The starting design is an 86-residue minibinder set against an Immunity protein 35 domain-containing protein from Actinomycetes. None of the binders here has been made or assayed, and all structures and outcomes are computed.

Target sequence: MMSDFLMATSGESLELLEAIADEMVSQFSLARAEAVARINDHWRGQDLSSENEVILHEDEYYWALWIYYGGKVRDWNPGADRSAWVPRSTPSRDSGCWTIEVD

Starting design: PPEEFVFKLSELTEAEVLALLREAGARGKIELVIERPDPNDPNDFGKIRVTDGDGNSYVFVLEDEEDMRLFQRAYNAFLAEEKAAQ

Backbone model:
């Protein structure tokens, strides 16, 4: 069936990608379409279907922050003040990363 | 005694990382851990630690987000090779 994620996935990695999107929506107040686009932008061209896939070694909190800040995460404390941090820019609308319609 | 080898991913190619993973895998089943940064080190963005069956550590330093993707590609190739050899 059709998936909103551009990468090949397993059942486990798909569940994680969905959780990452949910965490990005909650943590950064993004529309889900943008959260999914950012996930697609980060992992484009990767195959995430392996049973021992690297991404399964961390949780959705880790990957949401990693993706949103482009890997520039120095303080993982949930209470950290990140107001001065610059997130990775929003993927271009013509990048192919936007698999969900935004209204 | 167990050794620790440290590598900057920004200085390695995918093929070089794969070669290191093969070296580690030749010494038993490897374990992988993503280590979060030490908040007291302003240049630490985390590490990927691969431990071999003899307890040696191959530590891959992360300096930007592309380093993670490079490591993922090499690791996936390593897993594919191990599966094919079974």
């Amino acid at each position: 069936m059709m998936s909103d994620f551009l990468m090949a996935t397993s059942g486990e990695s798909l569940e994680l990608l969905e959780a990452i999107a949910d965490e990005m929506v909650s943590q950064f107040s993004l529309a889900r379409a943008e959260a999914v686009a950012r996930i697609n932008d980060h992992w484009r061209g990767q195959d995430l279907s392996s049973e021992n896939e690297v991404i399964l070694h961390e949780d959705e909190y880790y990957w949401a922050l990693w993706i949103y800040y482009g890997g520039k995460v120095r303080d993982w404390n949930p209470g950290a003040d990140r107001s001065a941090w610059v997130p990775r820019s929003t993927p271009s609308r013509d990048s192919g990363c936007w698999t969900i319609e935004v209204d | 005694p167990p050794e620790e080898f440290v590598f900057k991913l920004s200085e390695l190619t995918e093929a070089e990382v794969l070669a290191l993973l093969r070296e580690a895998g030749a010494r038993g089943k490897i374990e992988l851990v993503i280590e979060r940064p030490d908040p007291n080190d302003p240049n630490d963005f985390g590490k990927i630690r691969v431990t071999d069956g003899d307890g040696n550590s191959y530590v891959f330093v992360l300096e930007d987000e592309e380093d993670m993707r490079l490591f993922q590609r090499a690791y996936n190739a390593f897993l594919a090779e191990e599966k094919a050899a079974q």

The binder's second helix lies along the target, with E65 pairing with target R88 at one end and F71, Q72 and Y75 gathering around target V54 further on. From the second strand, binder I34 rests against target E58, Y62 and W63. In the following loop, binder R36 forms salt bridges with target E58 and D59, and the backbone hydrogen-bonds to target R74. Each mutant is built on and compared with the baseline, the best design so far.

## Mutant 1: E65A and Y75T

Both mutations shorten helix side chains: E65 contacts target W66, G70 and R88, and Y75 leans on target V54. The predicted effect is negative. T75 still reaches V54, but A65 gives up the R88 salt bridge, and binder R69 and N76 each lose a hydrogen bond. The missing charge pair is a plausible cause, though it is not isolated.

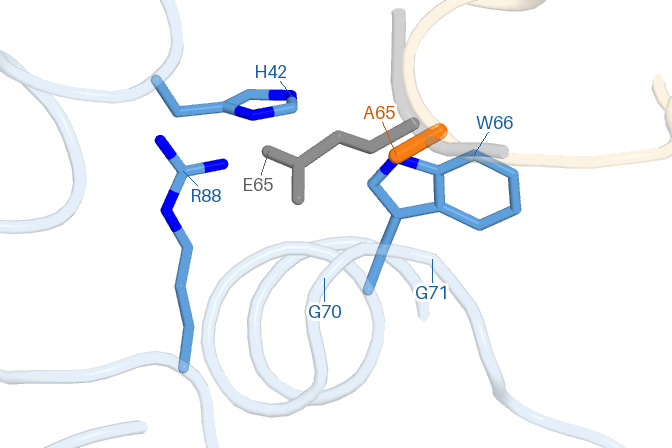
E65A near target W66, G70 and R88, with the old side chain in gray, the new one in orange and target residues in blue. In every panel, a dashed line is a polar contact in that particular model; the text follows the consensus of the predictions, so the two can differ.

## Mutant 2: F71M and L79N

In the helix, F71 sits against target V54 and L79 against target N52. The prediction is essentially unchanged. Both new side chains only graze the target, while binder Y75 picks up contact with N52. The original contacts may be minor, or Y75 may compensate.

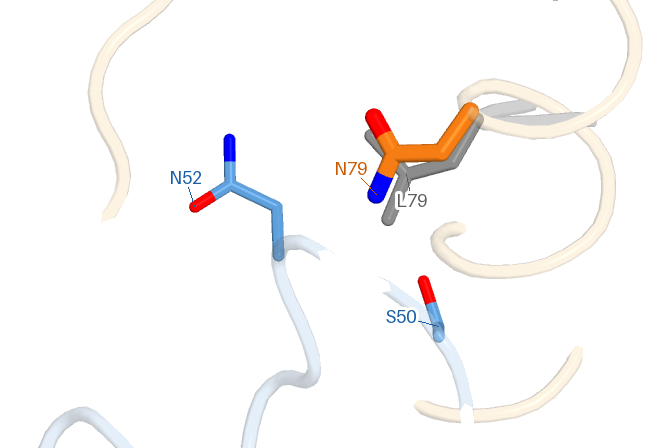
L79N beside target S50 and N52.

## Mutant 3: P42E and E65N

Loop residue P42 bonds to target R74 through its backbone, and E65 pairs with target R88. This mutant comes out far behind in the prediction. E42 keeps the backbone bond, while N65 hydrogen-bonds to target W66 but has no salt bridge. The lost charge and a loop loosened by removing proline could both contribute.

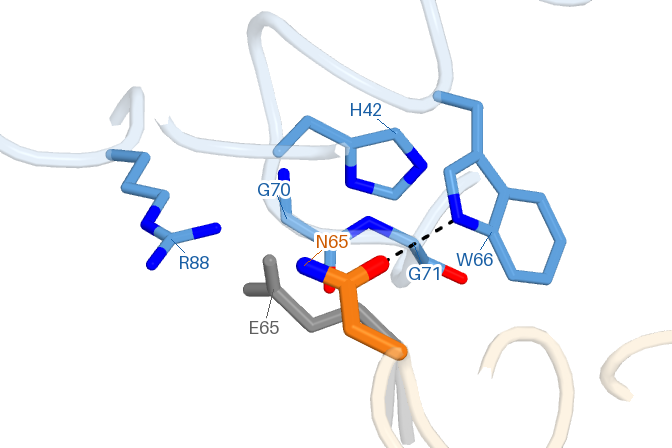
E65N with target W66, G70 and R88.

## Mutant 4: I34E and R69A

Strand residue I34 touches target E58, Y62 and W63, and helix residue R69 hydrogen-bonds to target H42. The predicted effect is strongly negative, and no reliable pose emerges. A likely difficulty is placing a carboxylate beside aromatic rings and another acid, although R69A may share responsibility.

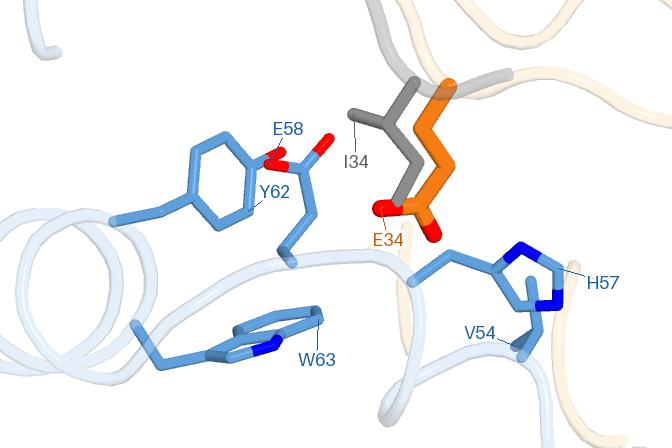
I34E with target E58, Y62 and W63.

## Mutant 5: R36W and E65G

R36 bridges to target E58 and D59, and E65 to target R88. Replacing both puts the design well behind in the prediction. W36 keeps contact with target Y62 and W76 and hydrogen-bonds to E58, while G65 makes a backbone bond with target G70. These neutral interactions apparently cannot replace the salt bridges, and glycine may also weaken the helix.

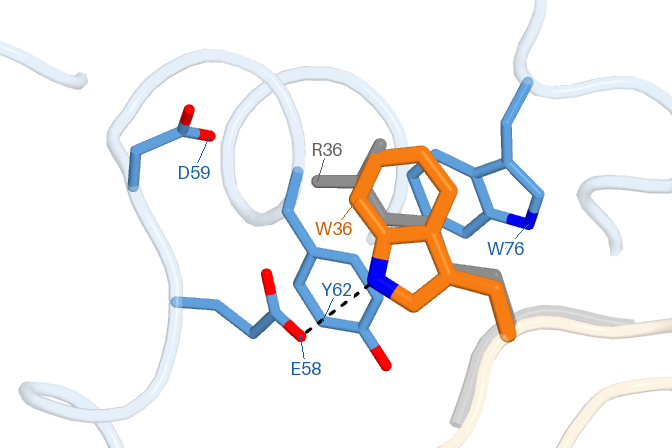
R36W among target E58, D59, Y62 and W76.

## Mutant 6: R36M and N76H

Besides its salt bridges, R36 lies against target Y62 and W76, while helix residue N76 hydrogen-bonds to target E53 and the D47 backbone. The predicted effect is large and negative. M36 preserves only the aromatic contacts, and H76 rests on D47 without either hydrogen bond. Packing alone seems a poor substitute for these polar interactions.

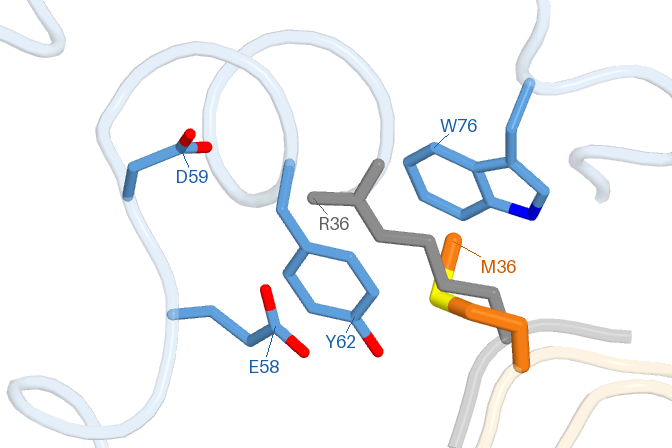
R36M among target E58, D59, Y62 and W76.

## Mutant 7: I34H and R69N

Polar residues replace I34, which meets target Y62 and W63, and R69, which contacts target H42 and Q46. In the prediction, the pair falls far behind. The binder cannot be placed with confidence, so there are no contacts to interpret. Histidine may suit the aromatic patch less well than a compact hydrocarbon does.

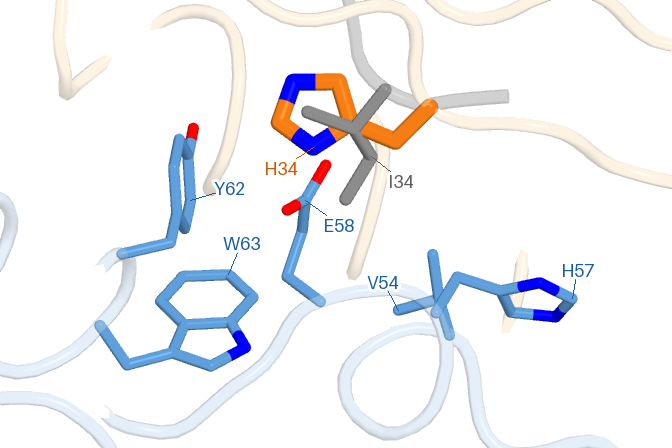
I34H with target H57, E58, Y62 and W63.

## Mutant 8: L32I and E65H

Strand residue L32 touches target H57, and E65 lies against target W66, G70 and R88. The predicted effect is sharply negative. I32 makes a backbone bond to H57, and H65 keeps its neighbours but not the salt bridge. Several binder loop contacts with target R74 also disappear. Loss of the acid at position 65 is again a plausible contributor.

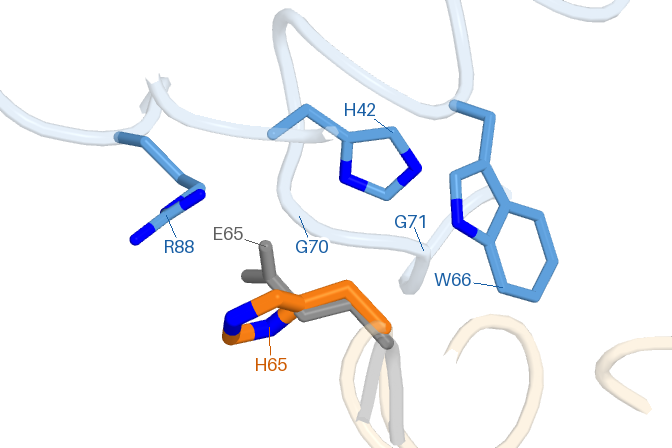
E65H beside target W66, G70 and R88.

## Mutant 9: R69L and Y75S

R69 hydrogen-bonds to the side chain and backbone of target H42, and Y75 covers target V54. This mutant comes out ahead in the prediction, and both mutations enter the baseline. L69 rests against H42, S75 only brushes V54, and binder E65 gains a hydrogen bond to H42, although a few contacts elsewhere lapse. Removing arginine may free E65 to engage the histidine, but neither mutation can be credited alone.

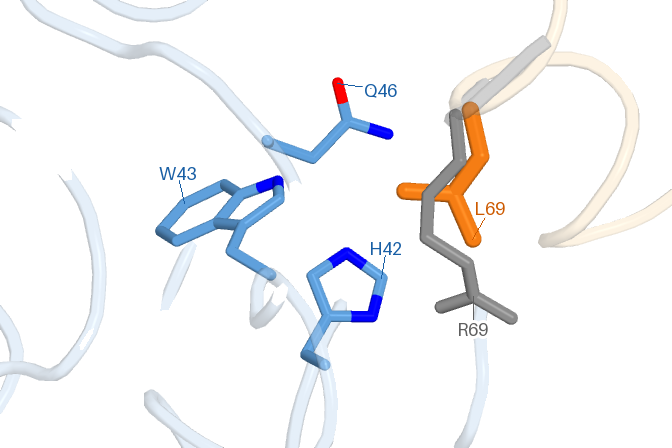
R69L near target H42, W43 and Q46.

## Mutant 10: L62W and N76R

In the new baseline, loop residue L62 scarcely reaches target W66, and N76 bonds to the backbone of target D47. The predicted effect is positive, so both mutations are carried forward. W62 lies against W66, while R76 hydrogen-bonds to target Q46 and forms a salt bridge with target E53. The larger side chains probably span gaps, and the gain could come from either or both.

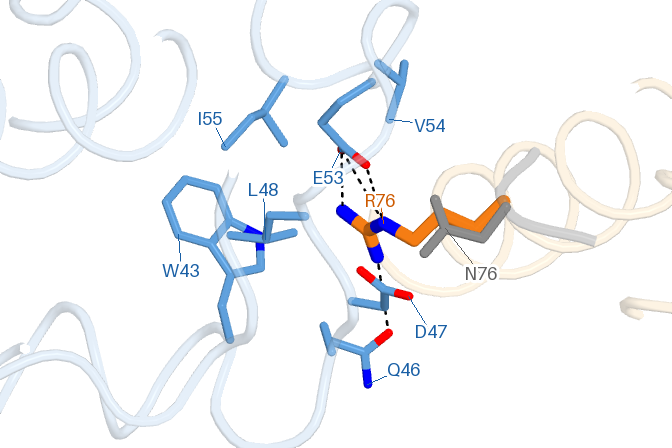
N76R with target Q46, D47 and E53.

## Mutant 11: P42D and D44K

Both loop positions face target R74, which P42 engages through its backbone and D44 touches only lightly. The design lands far behind the baseline in the prediction. Neither new residue holds a stable contact, and binder F45 also leaves R74. Changes in charge and flexibility may reshape the loop, so the lost contacts need not be the cause themselves.

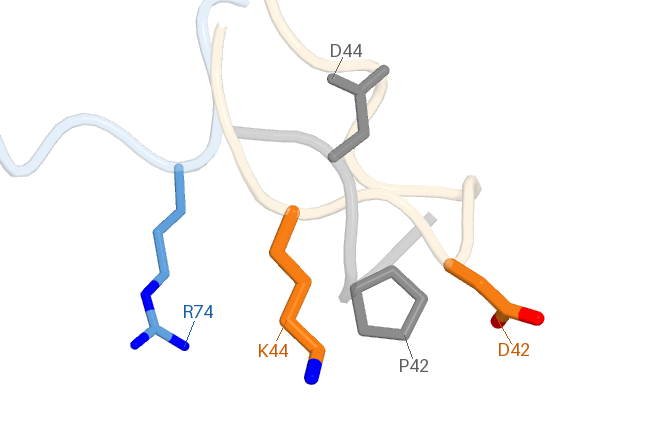
P42D and D44K with target R74.

## Mutant 12: R36P and R76D

R36 pairs with target E58 and D59, and R76 with target E53. The predicted effect is heavily negative, with no dependable placement of the binder. Proline cannot form salt bridges and aspartate would face another acid, so poorer charge matching is a likely explanation.

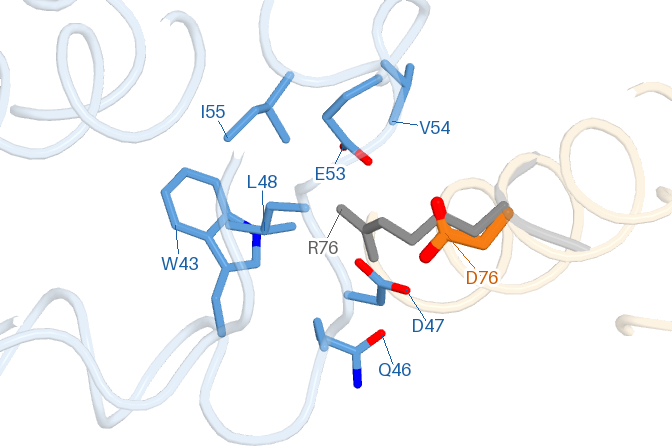
R76D, laid onto the baseline's pose, near target Q46, D47 and E53.

## Mutant 13: R36E and R76G

These mutations reverse the charge facing target E58 and D59 and remove the side chain reaching target Q46 and E53. The mutant trails far behind in the prediction, and its pose is uncertain. E36 would probably be repelled by the acidic pair, while G76 may make the helix less stable.

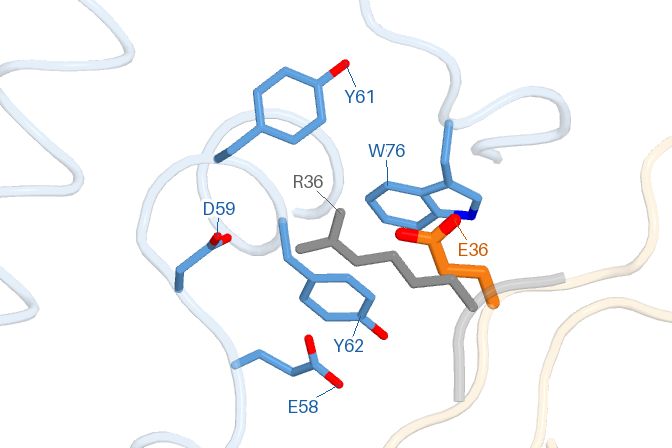
R36E with target E58, D59, Y62 and W76.

## Mutant 14: I34F and Q72L

I34 fits among target H57, E58, Y62 and W63, and helix residue Q72 hydrogen-bonds to target W43 and touches V54. A large negative effect is predicted. F34 adds contact with target V54 and L72 with target I55, but the W43 bond is gone, as is the bridge from binder R36 to target D59. The ring may crowd its site, and leucine cannot supply glutamine's hydrogen bond.

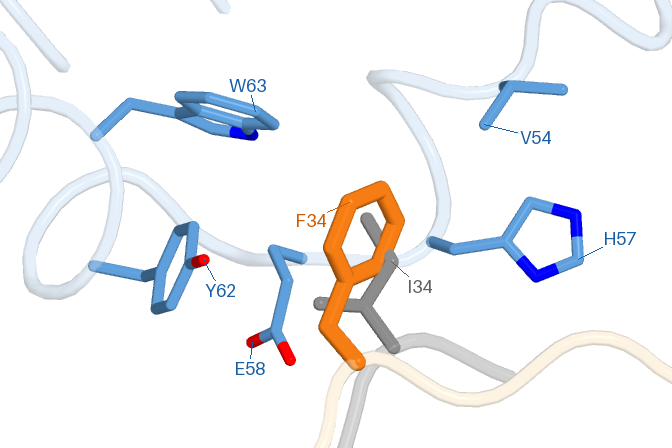
I34F among target V54, H57, E58, Y62 and W63.

## Mutant 15: P42E and R76N

P42 has a backbone bond to target R74, and R76, here returned to its starting identity, engages target Q46 and E53. The mutant comes out behind in the prediction. E42 retains the backbone bond, and N76 bonds to target Q46 and D47 but lacks the E53 salt bridge. This is consistent with a useful charge at position 76, though losing proline may also matter.

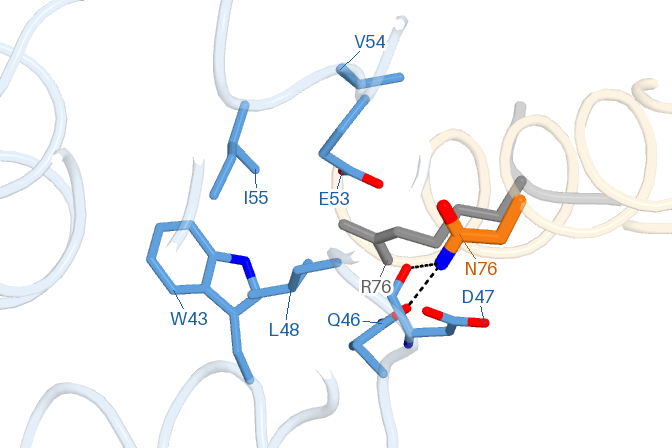
R76N beside target Q46, D47 and E53.

## Mutant 16: Q72V and R76T

Q72 bonds to target W43, and R76 to target Q46 and E53. Here the predicted effect is strongly negative. V72 keeps only the contact with target V54, and T76 turns to target D47. Both appear too short for the original partners, and their β-branched shapes are generally less suited to a helix.

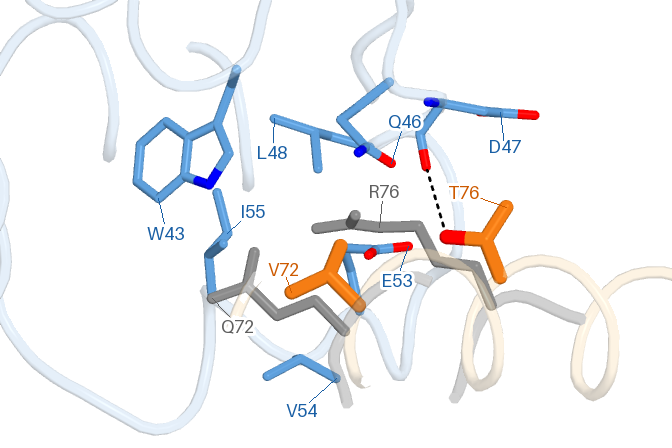
Q72V and R76T with target W43, Q46, D47, E53 and V54.

## Mutant 17: P37W and F71Y

Loop residue P37 rests on target W76, and F71 on target V54. The prediction places this mutant far behind. W37 contacts target V73 and R74 instead of W76, binder F45 loses R74, and Y71 stays on V54. The bulky indole may disturb the loop, although a cost from the tyrosine hydroxyl cannot be excluded.

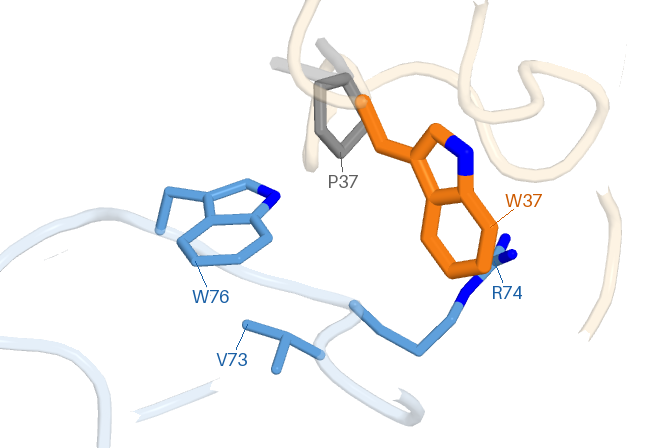
P37W near target V73, R74 and W76.

## Mutant 18: P42E and Q72M

The mutations replace P42, linked by its backbone to target R74, and Q72, the partner of target W43. Their predicted effect is large and negative. E42 keeps its link, while M72 lies against target W63 without bonding to W43. Since P42E accompanies a smaller setback in mutant 15, losing glutamine probably contributes.

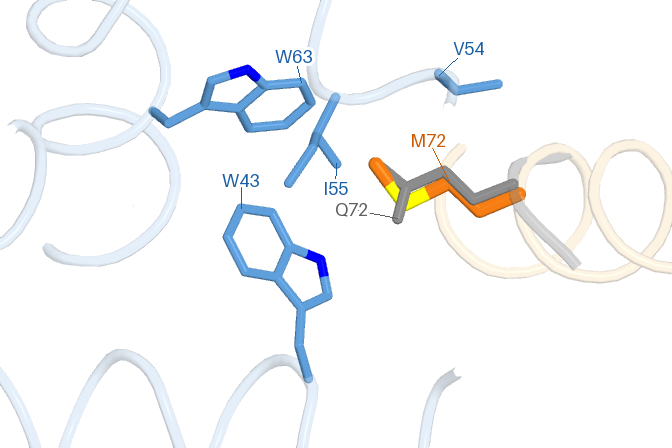
Q72M with target W43, V54 and W63.

## Mutant 19: T13S and F45G

Both residues lie in loops, where T13 has no lasting target contact and F45 leans on target R74. The predicted effect is about neutral, and the baseline stands. Neither new residue holds the target, and binder P42 loses its R74 bond, while binder R73 gains contact with target Q46. The R74 contacts thus appear dispensable, and their loss alone does not explain mutant 11.

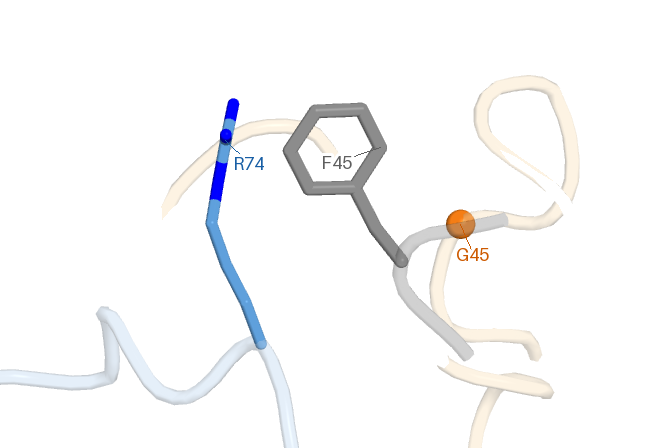
F45G beside target R74.

## The resulting design

The best design is mutant 10, which carries L62W, R69L, Y75S and N76R. It comes out far ahead of the starting design in the prediction, and its interface is modelled with confidence.

Final sequence: PPEEFVFKLSELTEAEVLALLREAGARGKIELVIERPDPNDPNDFGKIRVTDGDGNSYVFVWEDEEDMLLFQRASRAFLAEEKAAQ

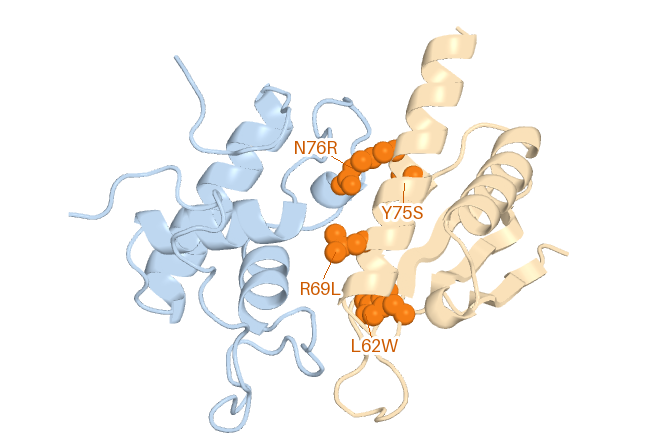
The whole final complex, with the target in pale blue, the binder in pale orange and side chains that differ from the start as orange spheres.

The predictions favor a binder that matches the target's charges: arginine at position 36 for target E58 and D59, glutamate at 65 for target R88 and H42, and arginine at 76 for target E53 and Q46. They also favor a compact hydrophobic residue at 34 against target Y62 and W63, and glutamine at 72 to hydrogen-bond with target W43. Tryptophan at 62 and leucine at 69 suit target W66 and H42, respectively. Because mutations come in pairs, each preference is an inference.

Binder positions 45 and 79 look more tolerant, and 75 does not need a large ring. The predictions disfavor removing or reversing the key charges, placing polar or bulky residues at 34, trading the hydrogen bond at 72 for hydrophobic contact and, less certainly, replacing the loop prolines at 37 and 42.